# Side-chain changes in a nanobody against a Marinifilum fibronectin type-III domain-containing protein

Target sequence: MKNHWTIISKYMLLILMVCNFSSCDNDDTKELEVEIILNKVSYLEFYDSERYQFSWDVESEEHHDFKYSLLLGTTGDNLEVKAKNLEQKYYDVKELEVGTTYYWQVEVIHRGITKKSHISVYKVYDVNDNSLR

Starting nanobody sequence: QVQLVESGGRLVQTGGSLRLSCAASGDTSGINNMGWFRQAPGKEREFVAAIVWGNGITYYADSVAGRFTISRDNAKNTVALQMNSLKPEDTAIYYCAAVVEVLPNIYKTYWGQGTQVTVSS

Predicted starting complex, target first:
């Protein structure tokens, strides 16, 4: 079975760029060879507020202790850091605005090198709970 | 359309243990998370515990952390609440809740009828 996620084939090109240009000293800085998978946002109803769990997974052949940042915005071209230096692959965001479309993305960080996921979209709908009465 | 049926509520003594169970039925394919809320006489309904269906991450109210454990039972669409070191202040009607994605990114919360837990001093 060949993994046709862009990790292997794209990183052959990356290896050639770094290694062959520098006369191959055998150890050069690489782009992170990871695939970042964004999960569905989970809506949670808690005592003090609504919460939205953003979660992700990371697929890597050379696994290390990664750190993560969650980026969030209301436009697809201007996301701001919502949380940084995360060690867990999730983060809870409180009180998103109903009717608003959010754009979100995860950065994986290792030894100062980062990689960003694709941008995913989440629209907050009115979760009217008819059964709370 | 999801129906929730709680069971296991009864009278117990302070320091005792009790296990609540909640079975979901109907159109359950969209369950996102399930949990427990409680309402004591004269108080507002308050959050107790929740479990996220896909990744199993759990959440607890501060008042029950370390004493209560939420889990999924071996049977699918069932959640349980193990309640240890019970105190009189735990006396309440306990409600099961399920947050269900009924359409893409549209969520609806379903509630059970509740089960009474009474902790005698």
């Amino acid at each position: 079975m060949k993994n046709h996620w862009t990790i292997i084939s794209k990183y052959m090109l990356l290896i050639l760029m770094v290694c062959n240009f520098s006369s191959c000293d055998n150890d050069d800085t690489k782009e992170l060879e990871v695939e970042i998978i964004l999960n569905k946002v989970s809506y949670l109803e808690f005592y003090d507020s609504e919460r939205y769990q953003f979660s992700w997974d990371v697929e890597s052949e050379e696994h290390h202790d990664f750190k993560y940042s969650l980026l969030l915005g209301t436009t697809g071209d201007n996301l701001e850091v919502k949380a940084k230096n995360l060690e867990q692959k999730y983060y809870d965001v409180k009180e998103l605005e109903v009717g608003t479309t959010y754009y979100w993305q995860v950065e994986v960080i290792h030894r100062g090198i980062t990689k960003k996921s694709h941008i995913s979209v989440y629209k907050v709908y009115d979760v009217n709970d008819n059964s709370l009465r | 359309q999801v129906q929730l049926v709680e069971s296991g509520g009864r009278l117990v003594q302070t320091g005792g243990s009790l296990r609540l169970s909640c079975a979901a039925s109907g159109d359950t394919s969209g369950i996102n998370n399930m949990g427990w809320f409680r309402q004591a006489p004269g108080k507002e309904r308050e959050f107790v515990a929740a479990i996220v269906w896909g990744n199993g991450i759990t959440y607890y109210a501060d008042s029950v952390a370390g004493r209560f454990t939420i889990s999924r039972d071996n049977a699918k669409n069932t959640v349980a609440l193990q309640m240890n070191s019970l105190k009189p202040e735990d006396t309440a009607i306990y409600y099961c809740a399920a947050v269900v994605e009924v359409l893409p990114n549209i969520y609806k919360t379903y509630w059970g009828q509740g089960t009474q837990v009474t902790v005698s001093s």

The target is a fibronectin type-III domain-containing protein from Marinifilum, possibly one domain of it. Every structure and binding effect described here is computed rather than measured. Residues are numbered sequentially along each chain, without an antibody numbering scheme, and belong to the binder unless assigned to the target.

The site centres on the target's strand from Ser42 to Glu45 and its flanking loops. In the starting design, the first running best, CDR1 meets this strand through Asn32 and Asn33, while framework residues cover the target's Glu45, Phe46 and Tyr47. CDR2 reaches the target's Leu44, Gln53, Tyr90 and Asp92, and CDR3 lies against its Lys40, Tyr43, Tyr122, Tyr125 and Val127.

## Leucine in place of Val52 and Pro104, glycine in place of Asn55

Applied to the starting binder, these changes are predicted to be detrimental to binding. Val52 had rested on the target's Leu44, Asn55 had hydrogen-bonded to its Gln53, and Pro104 had no stable partner. Glycine cannot supply a side-chain hydrogen bond, but the mutant cannot be placed reliably on the target, so the cause remains uncertain.

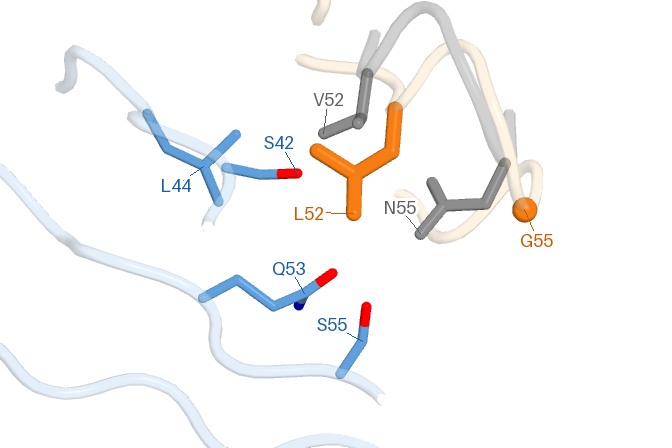
Leucine in place of Val52 and glycine in place of Asn55 near the target's Leu44 and Gln53, with old side chains gray, new ones orange and target residues blue. Throughout, dashed lines are the polar contacts of just the one model drawn; only those that persist from model to model count as bonds in the text.

## Aspartate in place of Asn32

With this change, the binder is predicted to grip the target far better. Asn32 simply lay against the target's Ser42, whereas aspartate also hydrogen-bonds to that serine and to the backbone of the target's Tyr43. A carboxylate offers two acceptor oxygens at the same reach, which plausibly suits these hydroxyl and amide donors. The binder shifts, bringing Phe37 and Arg45 onto the target's Tyr47 as Phe47 leaves it. Asp32 is carried forward.

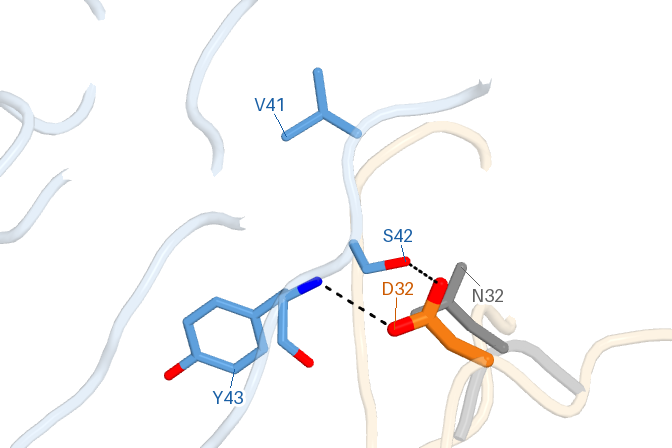
Aspartate in place of Asn32, beside the target's Val41, Ser42 and Tyr43.

## Serine in place of Asn105, proline in place of Ile106, arginine in place of Thr109

As for this mutant, it is expected to bind more tightly, and it becomes the running best. Arg109 turns threonine's hydrogen bond with the target's Glu45 into a salt bridge. Pro106 stays against the target's Tyr125, while Ser105 gives up asparagine's packing there and on the target's Tyr122. Charge pairing may drive the gain, though no change is isolated.

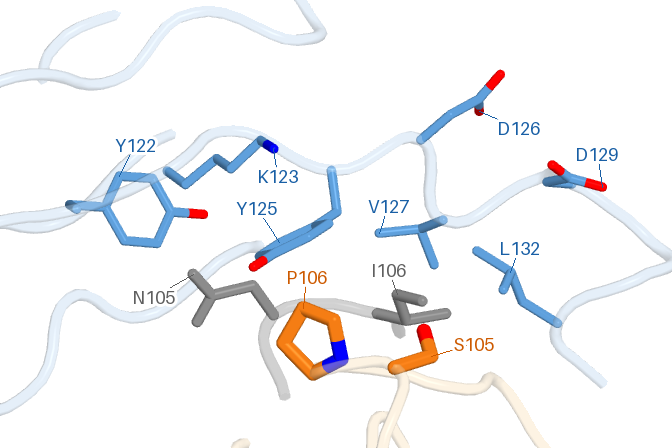
Proline in place of Ile106 and serine in place of Asn105, near the target's Tyr122, Tyr125 and Leu132.

## Glutamate in place of Asp32, serine in place of Val99, isoleucine in place of Pro106

In brief, the prediction is far worse. Glu32 keeps the charge but loses the hydrogen bonds to the target's Ser42 and Tyr43, suggesting that an extra methylene misplaces the carboxylate. Ser99 removes a hydrophobic group near the target's Tyr43, and Ile106 loses proline's contact with its Tyr125, so either may add to the cost.

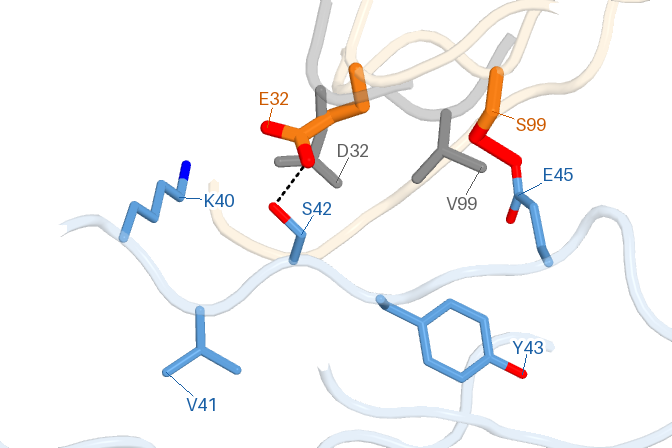
Glutamate in place of Asp32 and serine in place of Val99, near the target's Ser42, Tyr43 and Glu45.

## Glycine in place of Pro104

When this change enters the running best, predicted binding holds steady. Proline had no lasting contact and glycine only grazes the target's Tyr125, so the ring appears dispensable. The running best stays as it is.

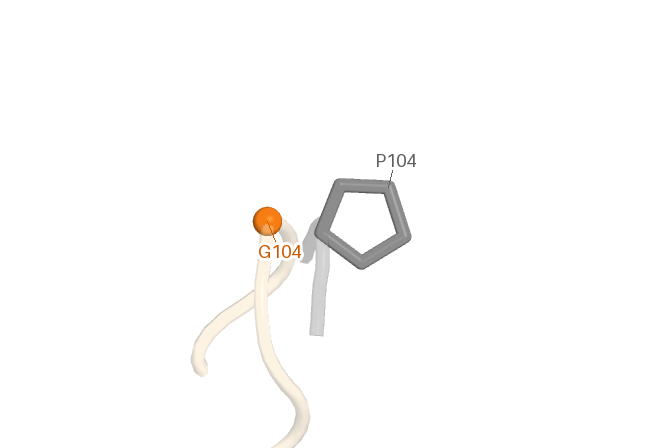
Glycine in place of Pro104, with no target residue near enough to draw.

## Glutamine in place of Asn55, isoleucine in place of Ser105 and Tyr107, leucine in place of Pro106

These changes are predicted to be highly detrimental. Tyr107 had lain against the target's Tyr43 and Val127 and hydrogen-bonded to its Val41 backbone, and isoleucine has neither ring nor hydroxyl. The bond from Asn55 to the target's Gln53 is also at risk. No dependable bound arrangement emerges, leaving these explanations tentative.

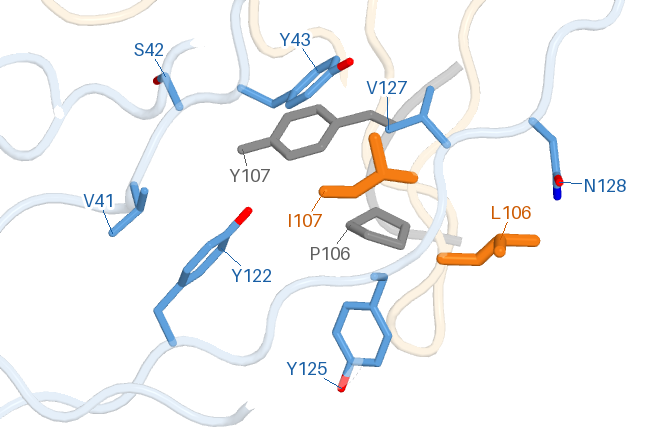
Isoleucine in place of Tyr107 and leucine in place of Pro106, near the target's Val41, Tyr43 and Tyr125.

## Isoleucine in place of Val99, glycine in place of Pro104

With this pair, the modelled grip is better, and both changes are kept. Valine only brushed the target's Tyr43, whereas isoleucine, one carbon larger, settles against it. Since Gly104 alone was neutral, Ile99 probably supplies the gain. Tyr107 also rearranges, exchanging its bond to the target's Val41 for one to its Tyr122 and a backbone pairing with its Asp126.

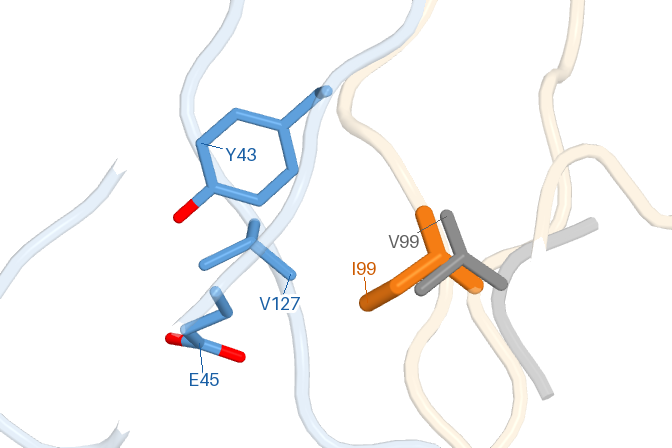
Isoleucine in place of Val99, beside the target's Tyr43, Glu45 and Val127.

## Lysine in place of Ile57, arginine in place of Gly104

This mutant is expected to bind far more loosely. Lys57 still lies on the target's Tyr90, while Arg104 finds no stable partner and Tyr107 loses its packing on the target's Tyr125. These modest differences do not explain so large a decline.

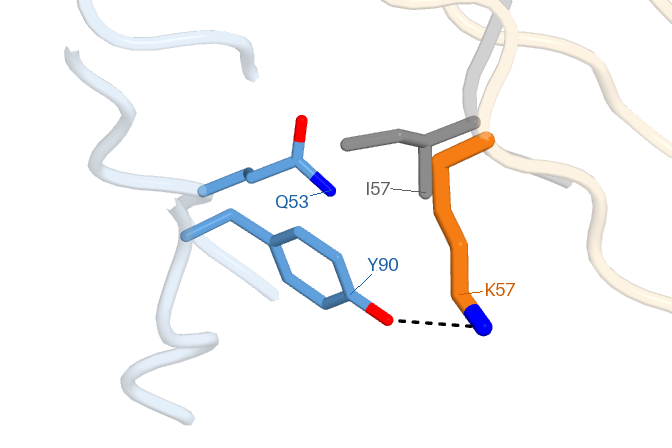
Lysine in place of Ile57, beside the target's Gln53 and Tyr90.

## Glycine in place of Asp32, arginine in place of Pro106, tryptophan in place of Tyr107, asparagine in place of Tyr110

The computed verdict is far worse. Gly32 and Asn110 lose touch with the target, although Arg106 leans on its Tyr125. Trp107 keeps a hydrogen bond to the target's Tyr122 but loses backbone pairing with its Asp126 and Asn128. The binder shifts, perhaps because CDR1 and CDR3 lose anchors together.

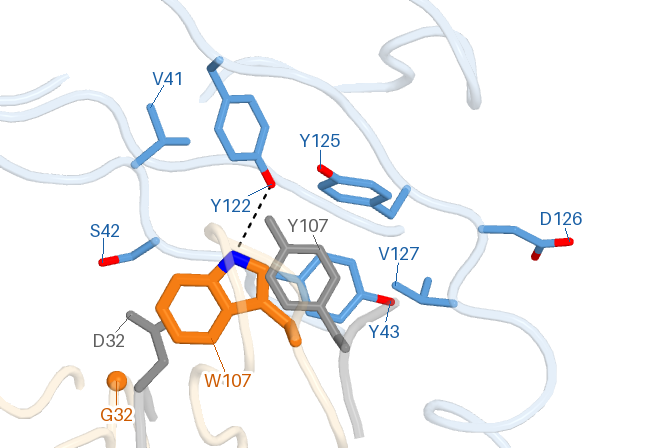
Tryptophan in place of Tyr107 and glycine in place of Asp32, near the target's Ser42, Tyr43 and Tyr122.

## Leucine in place of Asn33, proline in place of Gly104, asparagine in place of Ser105

When these changes are introduced, predicted binding declines sharply. Leu33 still contacts the target's Leu44, but its hydrocarbon side chain cannot reproduce asparagine's hydrogen bond to the target's Tyr43 backbone. Val52 also comes off the strand. Positions 104 and 105 remain peripheral, making the lost bond a plausible but unproven cause.

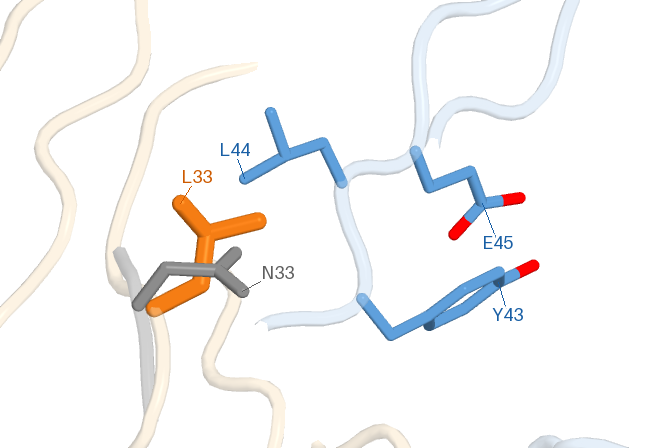
Leucine in place of Asn33, beside the target's Tyr43, Leu44 and Glu45.

## Leucine in place of Trp53, threonine in place of Ile57, glutamine in place of Glu101, isoleucine in place of Val102

Applied together, these changes are predicted to be beneficial, and all are carried forward. Thr57 stays on the target's Tyr90 and adds a hydrogen bond to its Gln53. Gln101, whose amide can both donate and accept, trades a salt bridge with the target's Lys40 for hydrogen bonds to its Val41 and Tyr43 backbone, while Asp32 loses its bond to the latter. Positions 53 and 102 have no stable contact before or after. The new polar bonds may help, but their contributions cannot be separated.

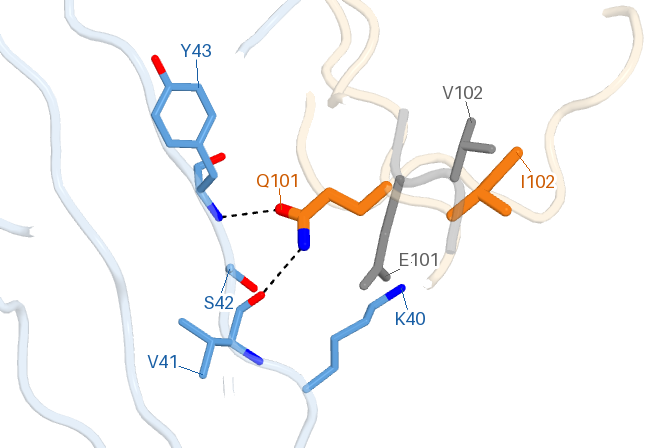
Glutamine in place of Glu101 and isoleucine in place of Val102, near the target's Lys40, Val41 and Tyr43.

## Threonine in place of Val52, leucine in place of Ile99 and Gly104, asparagine in place of Ser105

With these changes, the predicted grip is far worse. Thr52 retains contact with the target's Leu44 but leaves its Ser42, and Gln101 loses both bonds to the target's backbone. Leu99 still meets the target's Tyr43, and Asn105 gains a bond to its Lys123 backbone. A poorer fit along the central strand may outweigh that gain.

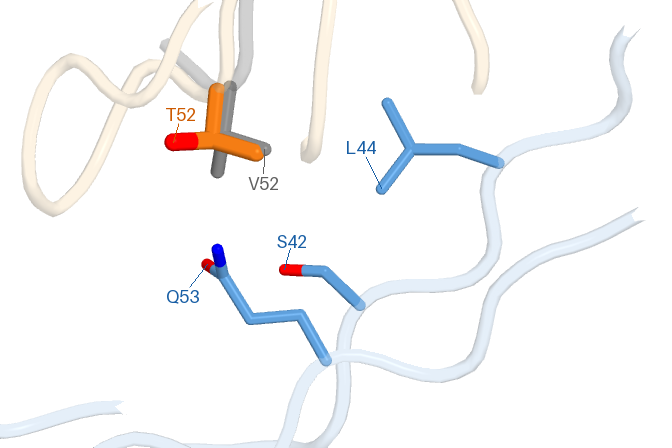
Threonine in place of Val52, beside the target's Ser42, Leu44 and Gln53.

## Proline in place of Val52, isoleucine in place of Tyr107

For this pair, looser binding is expected. Ile107 preserves the backbone pairing but loses tyrosine's hydrogen bond to the target's Tyr122 and its contact with the target's Tyr125. Pro52 no longer reaches the target's Ser42. Either change could account for the decline.

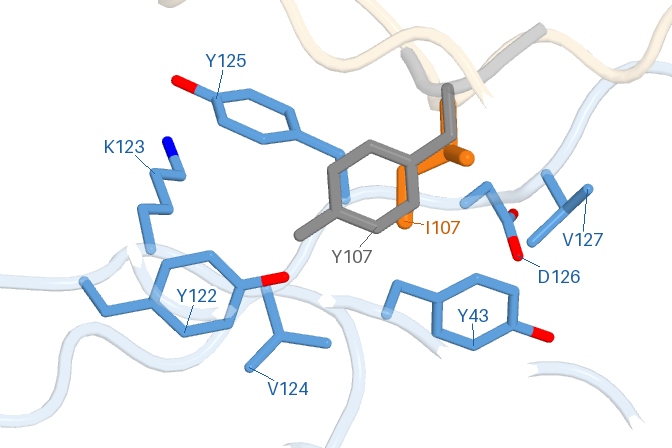
Isoleucine in place of Tyr107, among the target's Tyr43, Tyr122, Tyr125 and Val127.

## Histidine in place of Asp32, methionine in place of Gln101, tyrosine in place of Lys108

Summed up, predicted binding is far worse. His32 rests on the target's Lys40 instead of bonding to its Ser42, and Met101 keeps glutamine's packing without its hydrogen bonds. Tyr108 adds contact with the target's Asn128, which apparently cannot compensate for the lost polar bonds.

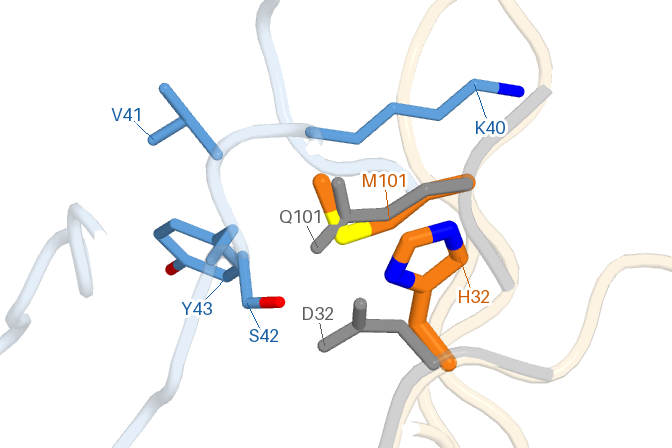
Methionine in place of Gln101 and histidine in place of Asp32, near the target's Lys40, Ser42 and Tyr43.

## Proline in place of Thr57, aspartate in place of Arg109

When this pair is introduced, computed binding falls steeply, and the mutant has no reliable placement. Arg109 had formed salt bridges with the target's Glu45 and Asp129, both of which would probably repel aspartate. Proline also removes the threonine that bonded to the target's Gln53 and may distort CDR2.

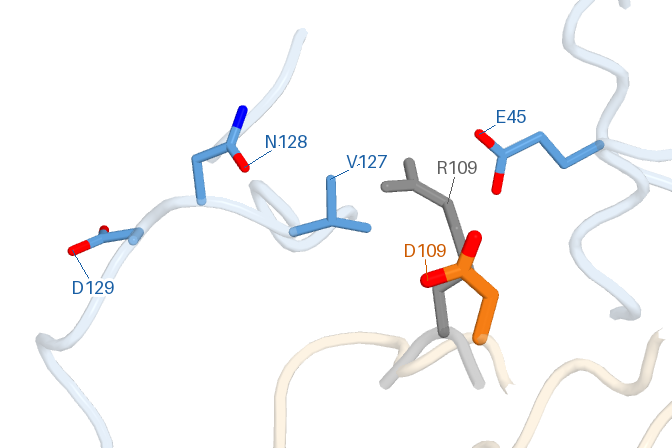
Aspartate in place of Arg109, near the target's Glu45 and Asp129.

## Glutamate in place of Gln101, lysine in place of Arg109, serine in place of Tyr110

These changes are predicted to be neutral, and they are not kept. Lys109 preserves the salt bridge to the target's Glu45, and Glu101 exchanges glutamine's hydrogen bonds for a salt bridge to its Lys40. Ser110 loses contact with the target's Asn130. The alternative polar pairings seem to offset what is lost.

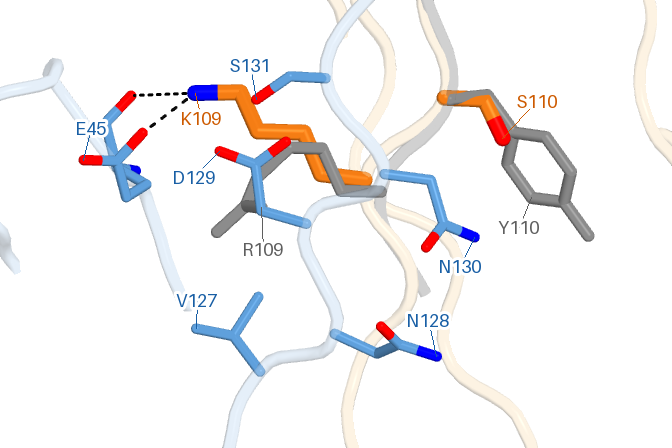
Lysine in place of Arg109 and serine in place of Tyr110, near the target's Glu45, Asp129 and Asn130.

## Leucine in place of Pro106, isoleucine in place of Arg109, arginine in place of Tyr110

With these changes, the modelled grip is worse. Ile109 touches the target's Glu45 and Val127 but loses arginine's salt bridges and backbone pairing. Arg110 finds no lasting partner, so a positive charge one position along seems no substitute. Leu106 gains packing on the target's Tyr125 and Leu132, while Gln101 loses its bonds to the target's backbone.

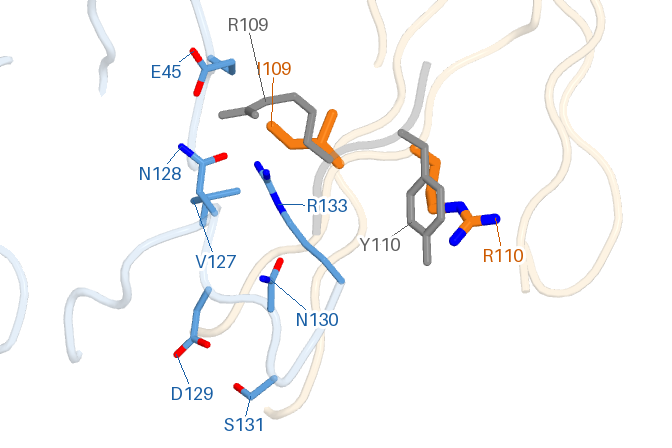
Isoleucine in place of Arg109 and arginine in place of Tyr110, near the target's Glu45, Val127 and Asp129.

## The overall best design

Final sequence: QVQLVESGGRLVQTGGSLRLSCAASGDTSGIDNMGWFRQAPGKEREFVAAIVLGNGTTYYADSVAGRFTISRDNAKNTVALQMNSLKPEDTAIYYCAAIVQILGSPYKRYWGQGTQVTVSS

This design carries Asp32, Leu53, Thr57, Ile99, Gln101, Ile102, Gly104, Ser105, Pro106 and Arg109. It is predicted to bind far better than the start, with a confidently modelled interface.

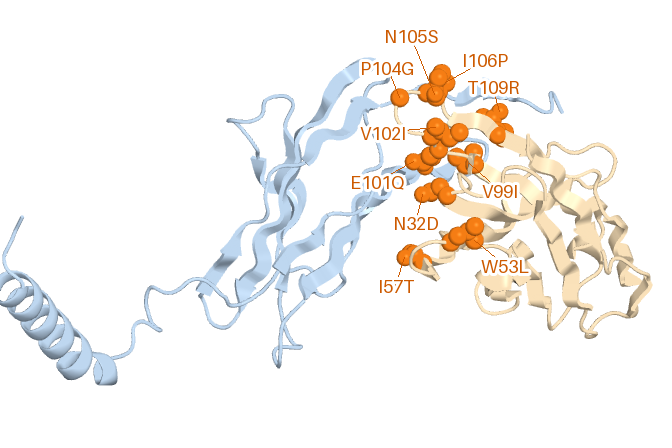
The final complex, with the target pale blue, the binder pale orange and side chains that differ from the start as orange spheres.

## What this target wants from a binder

Along the target's central strand, the predictions favor short hydrogen-bonding side chains: aspartate at 32, the clearest single gain, and asparagine at 33. Either glutamine or glutamate can serve at 101. Val52 and Ile99 provide branched hydrophobic cover for the target's Leu44 and Tyr43, while Asn55, Thr57 and the unvaried Tyr59 hydrogen-bond to its Gln53.

In CDR3, the predictions favor tyrosine at 107, among the target's tyrosines, and arginine or lysine at 109, facing its Glu45. Both positions also pair with the target's backbone between Asp126 and Asn130. Although the evidence comes from combined changes, the predictions argue against lengthening or removing the side chain at 32, placing nonpolar residues at 33 or 101, replacing Val52, Asn55 or Tyr107, and giving up the positive charge at 109.